A histidine flanked by two prolines marks the binding site of the target, a DUF951 domain-containing protein from the Terrabacteria group. Around this loop, lysines and arginines mix with a short run of nonpolar residues. An 84-residue minibinder meets the site with its first two helices.

Target sequence: MRTVQVHLDDRVEMRKPHPCGGRTWRIVRVGADIGMVCETCGRRVLIPRDVFNKRVKRVLPSQDETATGGVS

Starting binder: NNLLDPEKYPSAYLMLEIIYLWIEVIEKARARGEPKKYRESVSYLKEDIEDFEAILIAFGAYDNPGFRRILRELRAYAEEAENQ

Folding the sequences together gives this model.
């Protein structure tokens, strides 16, 4: 199982849904563990990297990674 | 008895919240006669129980008798639910 690299504010798709039906999470902590917030209901999890690597499907591309074309 | 103190084991407590939400989904699907949702939700619950055990090990909580009891009860629930 390969290590999936993530950074703060990355969005990820997980292999299974949260009980609320959401499948995407925002990364809010990167360290010895990974902290994520469900984008549908706001619930948080904090999991070891090994669990994260096993369960993550992919890191989603950011549409707002740069502010050069946006407002504010 | 503060075996489940969320300040001491926040990762375990957060995963338990998810697990109990799955149980709520499962029980509603059973009551409503929704067999596809029931089976899918039991499968997801079993995965989260595995992750709960991994969290307990990773954060040094696996020897905590309260968490071991909870893990045993969750596994028994999932086995019973799977045989429905």
């Amino acid at each position: 199982m390969r290590t999936v690299q993530v950074h703060l504010d990355d969005r990820v798709e997980m292999r299974k849904p949260h009980p609320c039906g959401g499948r995407t999470w925002r990364i809010v902590r990167v360290g010895a563990d990974i902290g994520m917030v469900c984008e549908t209901c706001g619930r948080r999890v904090l999991i070891p990297r090994d669990v994260f690597n096993k369960r993550v499907k992919r890191v989603l591309p950011s549409q707002d990674e740069t502010a050069t074309g946006g407002v504010s | 008895n503060n075996l489940l103190d969320p300040e001491k084991y926040p990762s375990a407590y957060l995963m338990l919240e998810i697990i109990y939400l799955w149980i709520e989904v499962i029980e509603k699907a059973r009551a409503r006669g929704e067999p596809k949702k029931y089976r899918e939700s039991v499968s997801y619950l079993k995965e989260d129980i595995e992750d709960f055990e991994a969290i307990l090990i990773a954060f040094g909580a696996y020897d905590n008798p309260g968490f071991r009891r909870i893990l045993r009860e969750l596994r028994a629930y999932a086995e019973e639910a799977e045989n429905q």

All structures and binding outcomes here are computed predictions, and none comes from an assay. Each variant is made from the parent, the best design so far, and replaces it only if predicted to bind better.

D48E lengthens a helix 2 aspartate that forms a salt bridge with target K16. Predicted binding is weaker than the parent's. The glutamate keeps the bridge and also rests against K16, so the cost may lie in accommodating a longer, more flexible side chain.

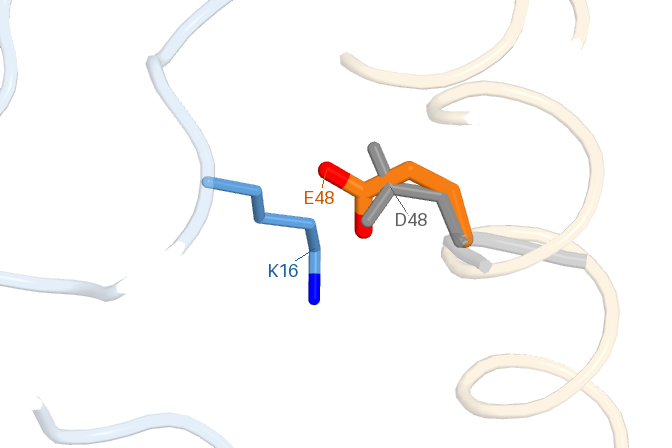
D48E beside target K16, with the old side chain gray, the new one orange and the target residue blue. Throughout, dashed lines are the polar contacts of just the one model drawn; the text goes by what most predictions agree on, which may be fewer bonds.

D51T removes a helix 2 carboxylate that pairs with target K16, K54 and R55 and lies against V51 and R55. The binder bearing it is expected to engage the target far less tightly than the parent. Threonine touches target V51 and hydrogen-bonds to R55, but the salt bridges vanish, as do those from binder E47 and E50 to R55. The aspartate probably organizes this whole charged cluster.

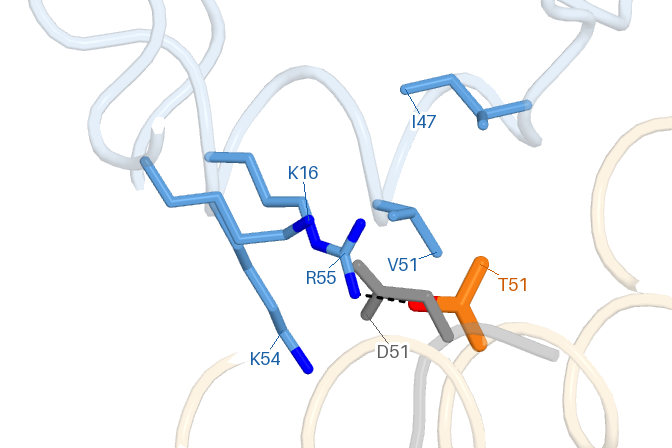
D51T among target K16, I47, V51, K54 and R55.

L21D puts an acid on helix 1, where leucine contacts target P19 and R43. Versus the parent, it is predicted to bind worse. Aspartate still reaches P19 and gains a salt bridge with R43, which apparently does not repay the loss of leucine's nonpolar surface.

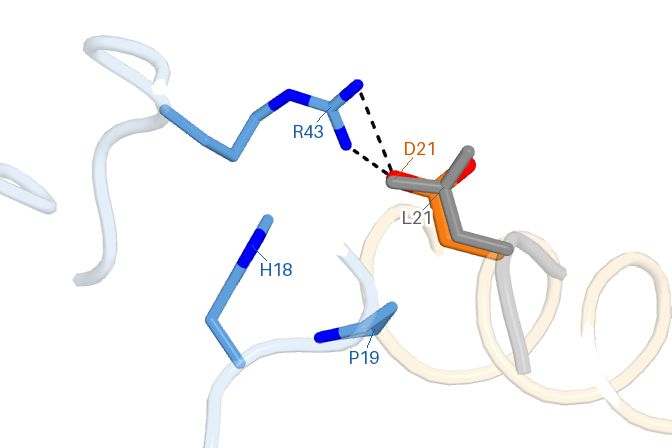
L21D near target H18, P19 and R43.

W22L shrinks the helix 1 tryptophan that covers target P17, H18 and P19. Per the model, it probably impairs recognition severely. No reliable bound arrangement emerges. Aromatic rings stack well on prolines, and leucine may be too small to span this loop.

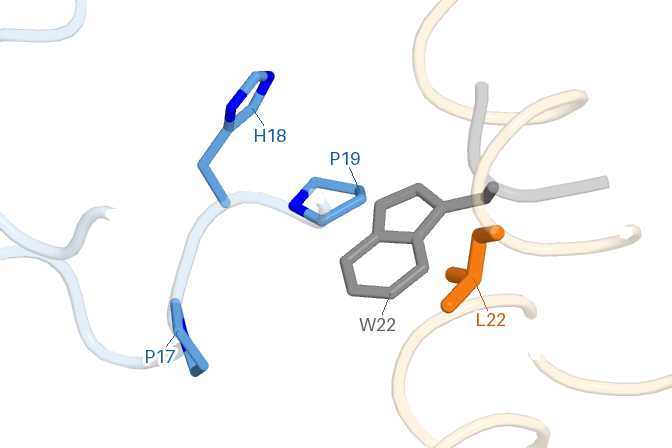
W22L at target P17, H18 and P19.

W22P replaces the same loop-covering tryptophan with proline. Computed binding is far weaker than the parent's, and the binder cannot be placed with confidence. Besides removing the indole, proline lacks a backbone NH and may distort helix 1.

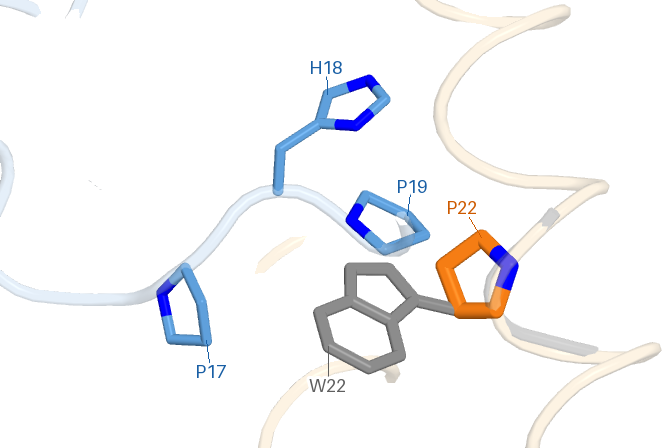
W22P, laid onto the parent's pose, with target P17, H18 and P19.

Y44F/E50N alters two helix 2 residues: a tyrosine lying on target K16 and P17, and a glutamate paired with target R55. This variant is modelled to hold the target much less tightly than the parent. Phenylalanine keeps the ring contacts, but asparagine finds no lasting partner. Binder E47 and D51 also lose their packing against R55, and D51 its bridge to target K54. A loosened charge network is plausible, though the missing hydroxyl could also matter.

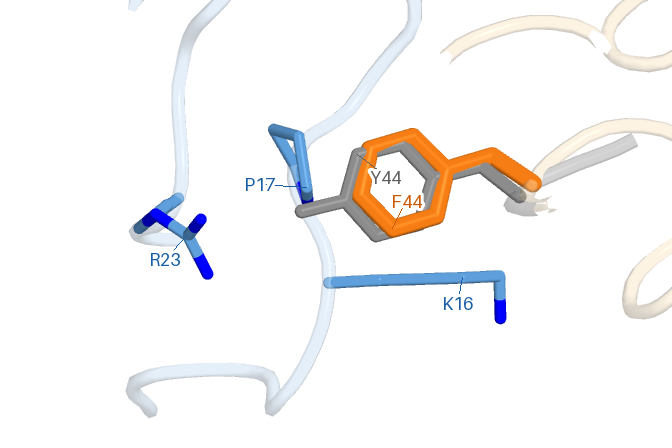
Y44F beside target K16, P17 and R23.

L14I/D51G changes a helix 1 leucine touching target R44 and V45, along with the aspartate that bridges target K16, K54 and R55. Versus the parent, the pair is predicted to bind far worse. Its contacts are uncertain. Losing the carboxylate is a likely cause, as with D51T, but the isoleucine may contribute.

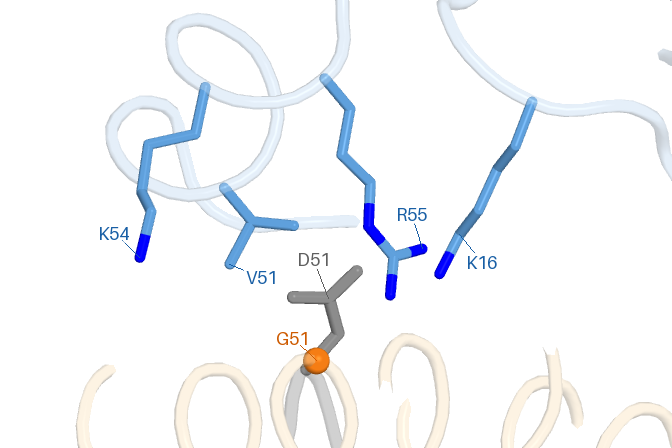
D51G among target K16, V51, K54 and R55.

S11W/L14F enlarges two helix 1 residues. The serine touches target L46 and hydrogen-bonds to its backbone, while the leucine meets target R44 and V45. The model suggests sharply impaired recognition. Both rings keep those neighbours, but the hydrogen bond disappears, and their combined bulk may fit poorly against the strand.

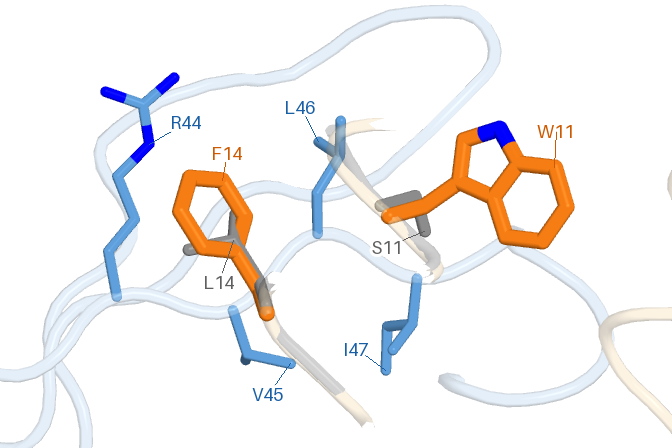
S11W/L14F along target R44, V45, L46 and I47.

S11L/L21I replaces the serine at target L46 and the leucine at target P19 and R43. Against the parent, predicted binding is far weaker. With no dependable model of the complex, contacts cannot explain the result or assign it to either mutation.

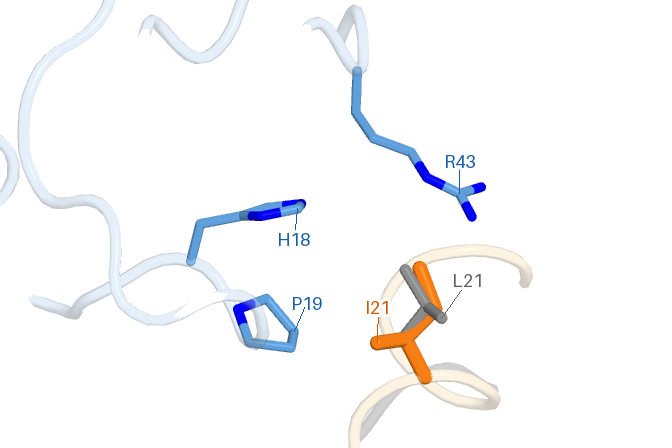
L21I near target H18, P19 and R43.

M15Y/I55P changes a helix 1 methionine that grazes target I47 and a helix 2 isoleucine resting on target P48. The resulting binder is expected to engage far less tightly than the parent. Tyrosine lies against I47 and P48, while proline scarcely reaches P48. Contacts shift elsewhere too: binder I18 leaves target H18, for example, and binder D48 gains a bridge to target R55. A proline-distorted helix or the larger tyrosine could be reseating the binder.

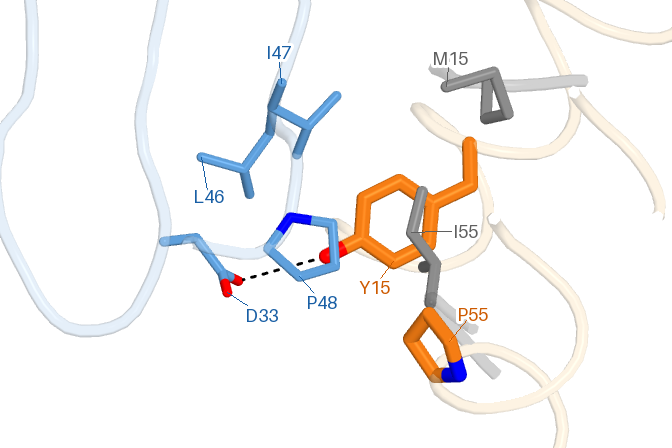
M15Y/I55P with target D33, L46, I47 and P48.

D48E/A54M lengthens both the acid paired with target K16 and a helix 2 alanine that just reaches target V51. In the prediction, it binds worse than the parent. Methionine settles against V51 and glutamate keeps its bridge, but binder D51 loses target K54. Since D48E alone is unfavorable, methionine need not be at fault.

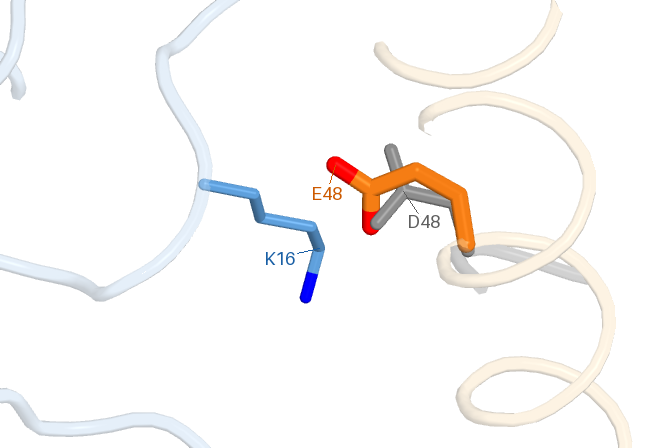
D48E beside target K16.

P10E/A54I replaces a helix 1 proline with no regular target contact and the alanine at the edge of target V51. Per the model, it probably enhances recognition, and it becomes the parent. Glutamate forms a salt bridge with target R44 and isoleucine packs against V51, although binder D51 stops packing against target R55. Either the new charge pair or the fuller nonpolar contact could supply the gain.

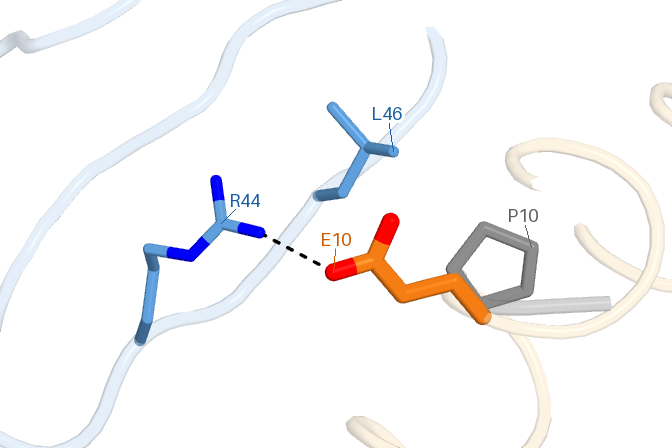
P10E beside target R44 and L46.

S11G/P35L removes the serine bonded to the backbone of target L46 and a helix 2 proline that makes no lasting target contact. Predicted binding is stronger than the parent's, and both mutations are carried forward. Glycine only brushes L46, binder F59 now meets it, and the new leucine stays off the target. The serine's hydrogen bond thus seems dispensable. The benefit may come from extra room at position 11 or from a steadier helix 2.

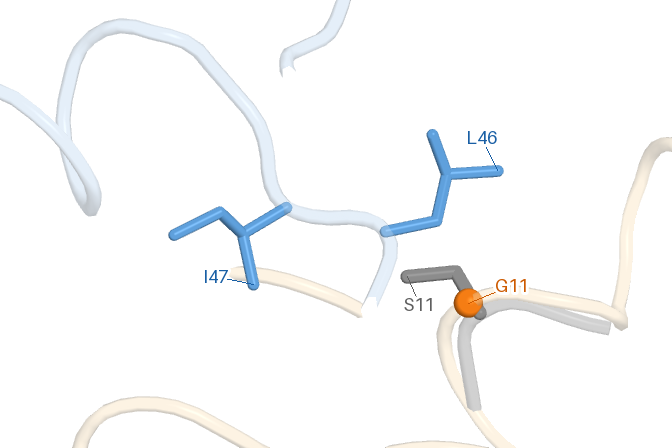
S11G beside target L46 and I47.

E34K reverses the charge of a binder loop residue with no persistent target partner. The variant is expected to engage about as tightly as the parent and is not kept. Lysine also finds no partner, which probably explains the indifference.

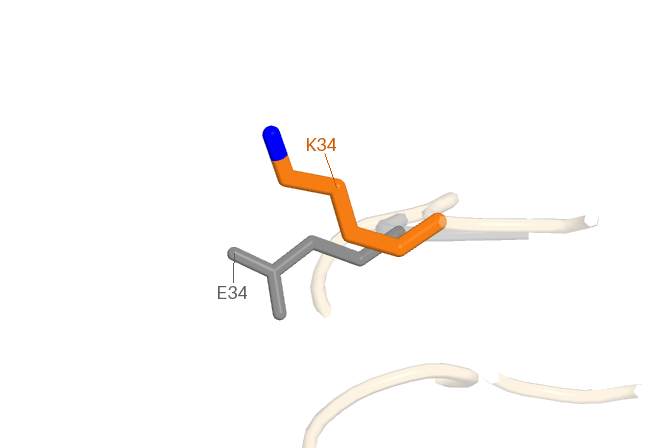
E34K, with no target residue close enough to draw.

L14W/D51Q enlarges the leucine on target R44 and V45 and neutralizes the aspartate facing target K16, K54 and R55. Versus the parent, it is computed to bind far worse. No trustworthy placement results. An amide cannot replace the aspartate's salt bridges, and tryptophan may also crowd the strand.

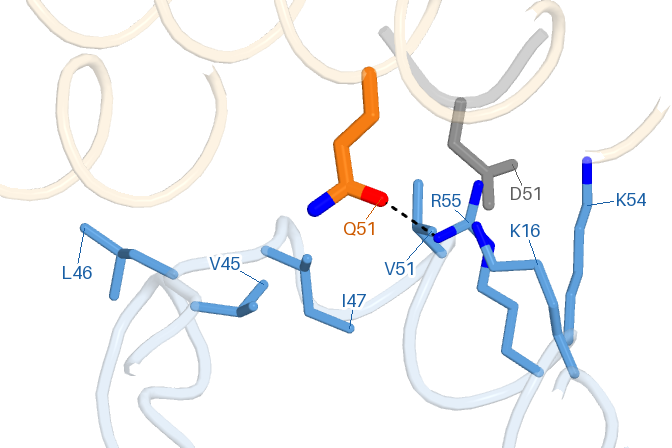
D51Q with target K16, V45, L46, I47, V51, K54 and R55.

I55E/A58G changes two helix 2 residues that sit against target P48. The model points to greatly impaired recognition and leaves the bound geometry unresolved. Glutamate brings charge to a nonpolar contact, while glycine removes a methyl group and may loosen the helix, so either could be responsible.

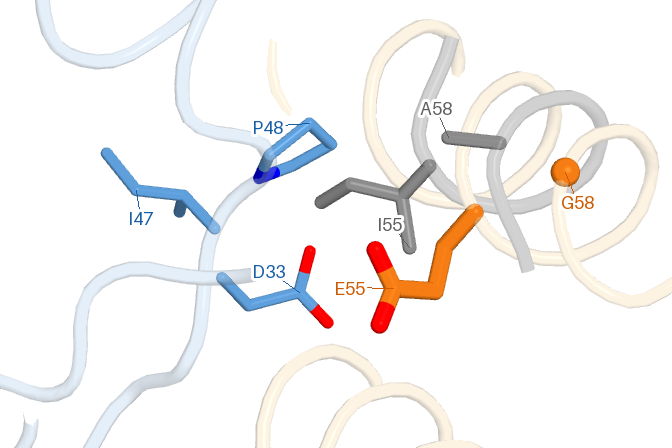
I55E/A58G near target D33, I47 and P48.

L14Y/E47D alters the leucine on target R44 and V45 and a helix 2 glutamate that touches target K16 and forms a salt bridge with R55. Modelled binding is far weaker than the parent's. Tyrosine hydrogen-bonds to R44 and extends to target L46, but binder E10 loses its bridge to R44. Aspartate keeps the glutamate's packing and backbone hydrogen bond to R55, without the salt bridge. The lost charge pairs probably outweigh the added contacts.

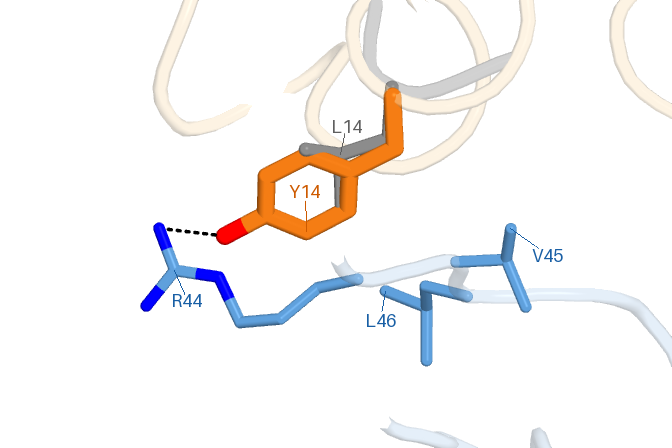
L14Y along target R44, V45 and L46.

A58L enlarges the alanine facing target P48. The binder bearing it is predicted to engage less tightly than the parent. Leucine still contacts P48, and binder K8 gains a bridge to target D33, but binder E50 loses its bridge to target R55. The extra bulk may nudge helix 2 out of position.

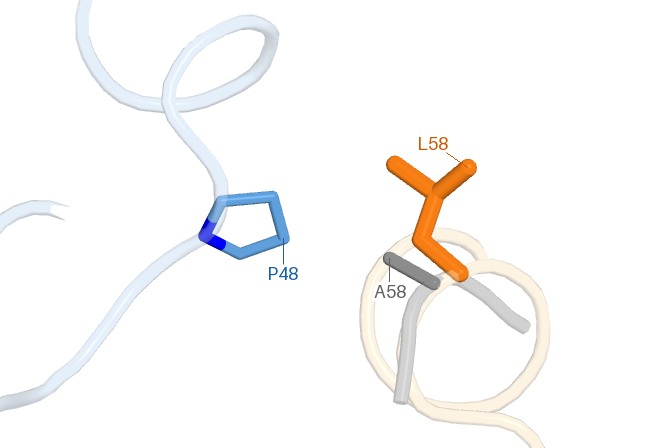
A58L against target P48.

I18T puts a smaller, polar residue in place of a helix 1 isoleucine that contacts target H18, P19 and V45. Versus the parent, it is predicted to bind better, and it is kept. Threonine retains only the contact with P19, so the contacts do not explain the gain.

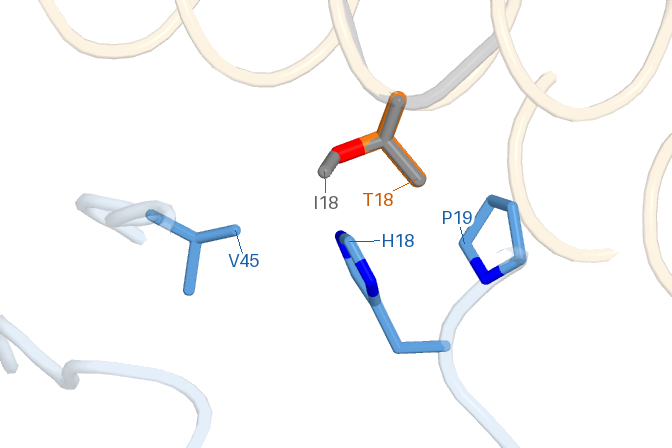
I18T near target H18, P19 and V45.

The best design overall carries P10E/S11G/I18T/P35L/A54I. It is predicted to bind far better than the starting binder, with a confidently modelled interface.

Final binder: NNLLDPEKYEGAYLMLETIYLWIEVIEKARARGELKKYRESVSYLKEDIEDFEIILIAFGAYDNPGFRRILRELRAYAEEAENQ

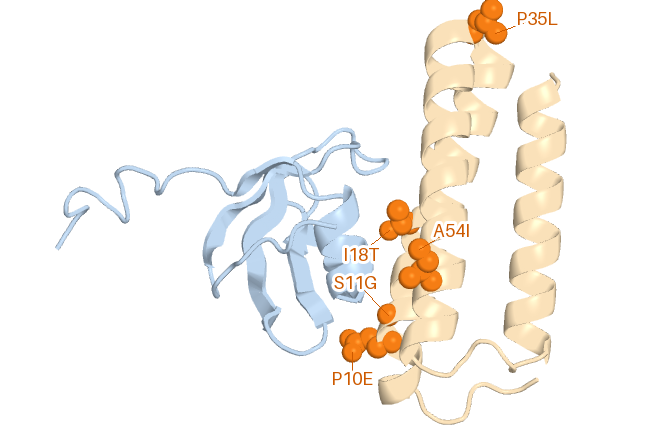
The final complex, with the target pale blue, the binder pale orange and side chains that differ from the start as orange spheres.

Against this target, the predictions favor acids placed to meet its basic residues. On helix 2, binder D51 pairs with target K16, K54 and R55, supported by binder E47, D48 and E50. Length matters as well as charge, since position 48 prefers aspartate to glutamate. On helix 1, binder E10 and E17 pair with target R44 and R43, respectively.

Elsewhere the predictions favor nonpolar side chains of fitting size. The target's proline-rich loop takes the broad ring of binder W22, accompanied by L21, V25 and Y44, with the smaller threonine preferred at position 18. Binder L14 lies along target R44 and V45, binder I54 meets target V51, and binder I55 and a compact A58 cover target P48. Glycine appears to suit position 11, though it is seen only together with P35L.

The clearest things to avoid are removing the charge at binder position 51, losing the ring at 22, putting an acid at 21 and enlarging 58. Paired mutations also caution against bulk at 11, aromatic rings at 14, and proline or an acid at 55.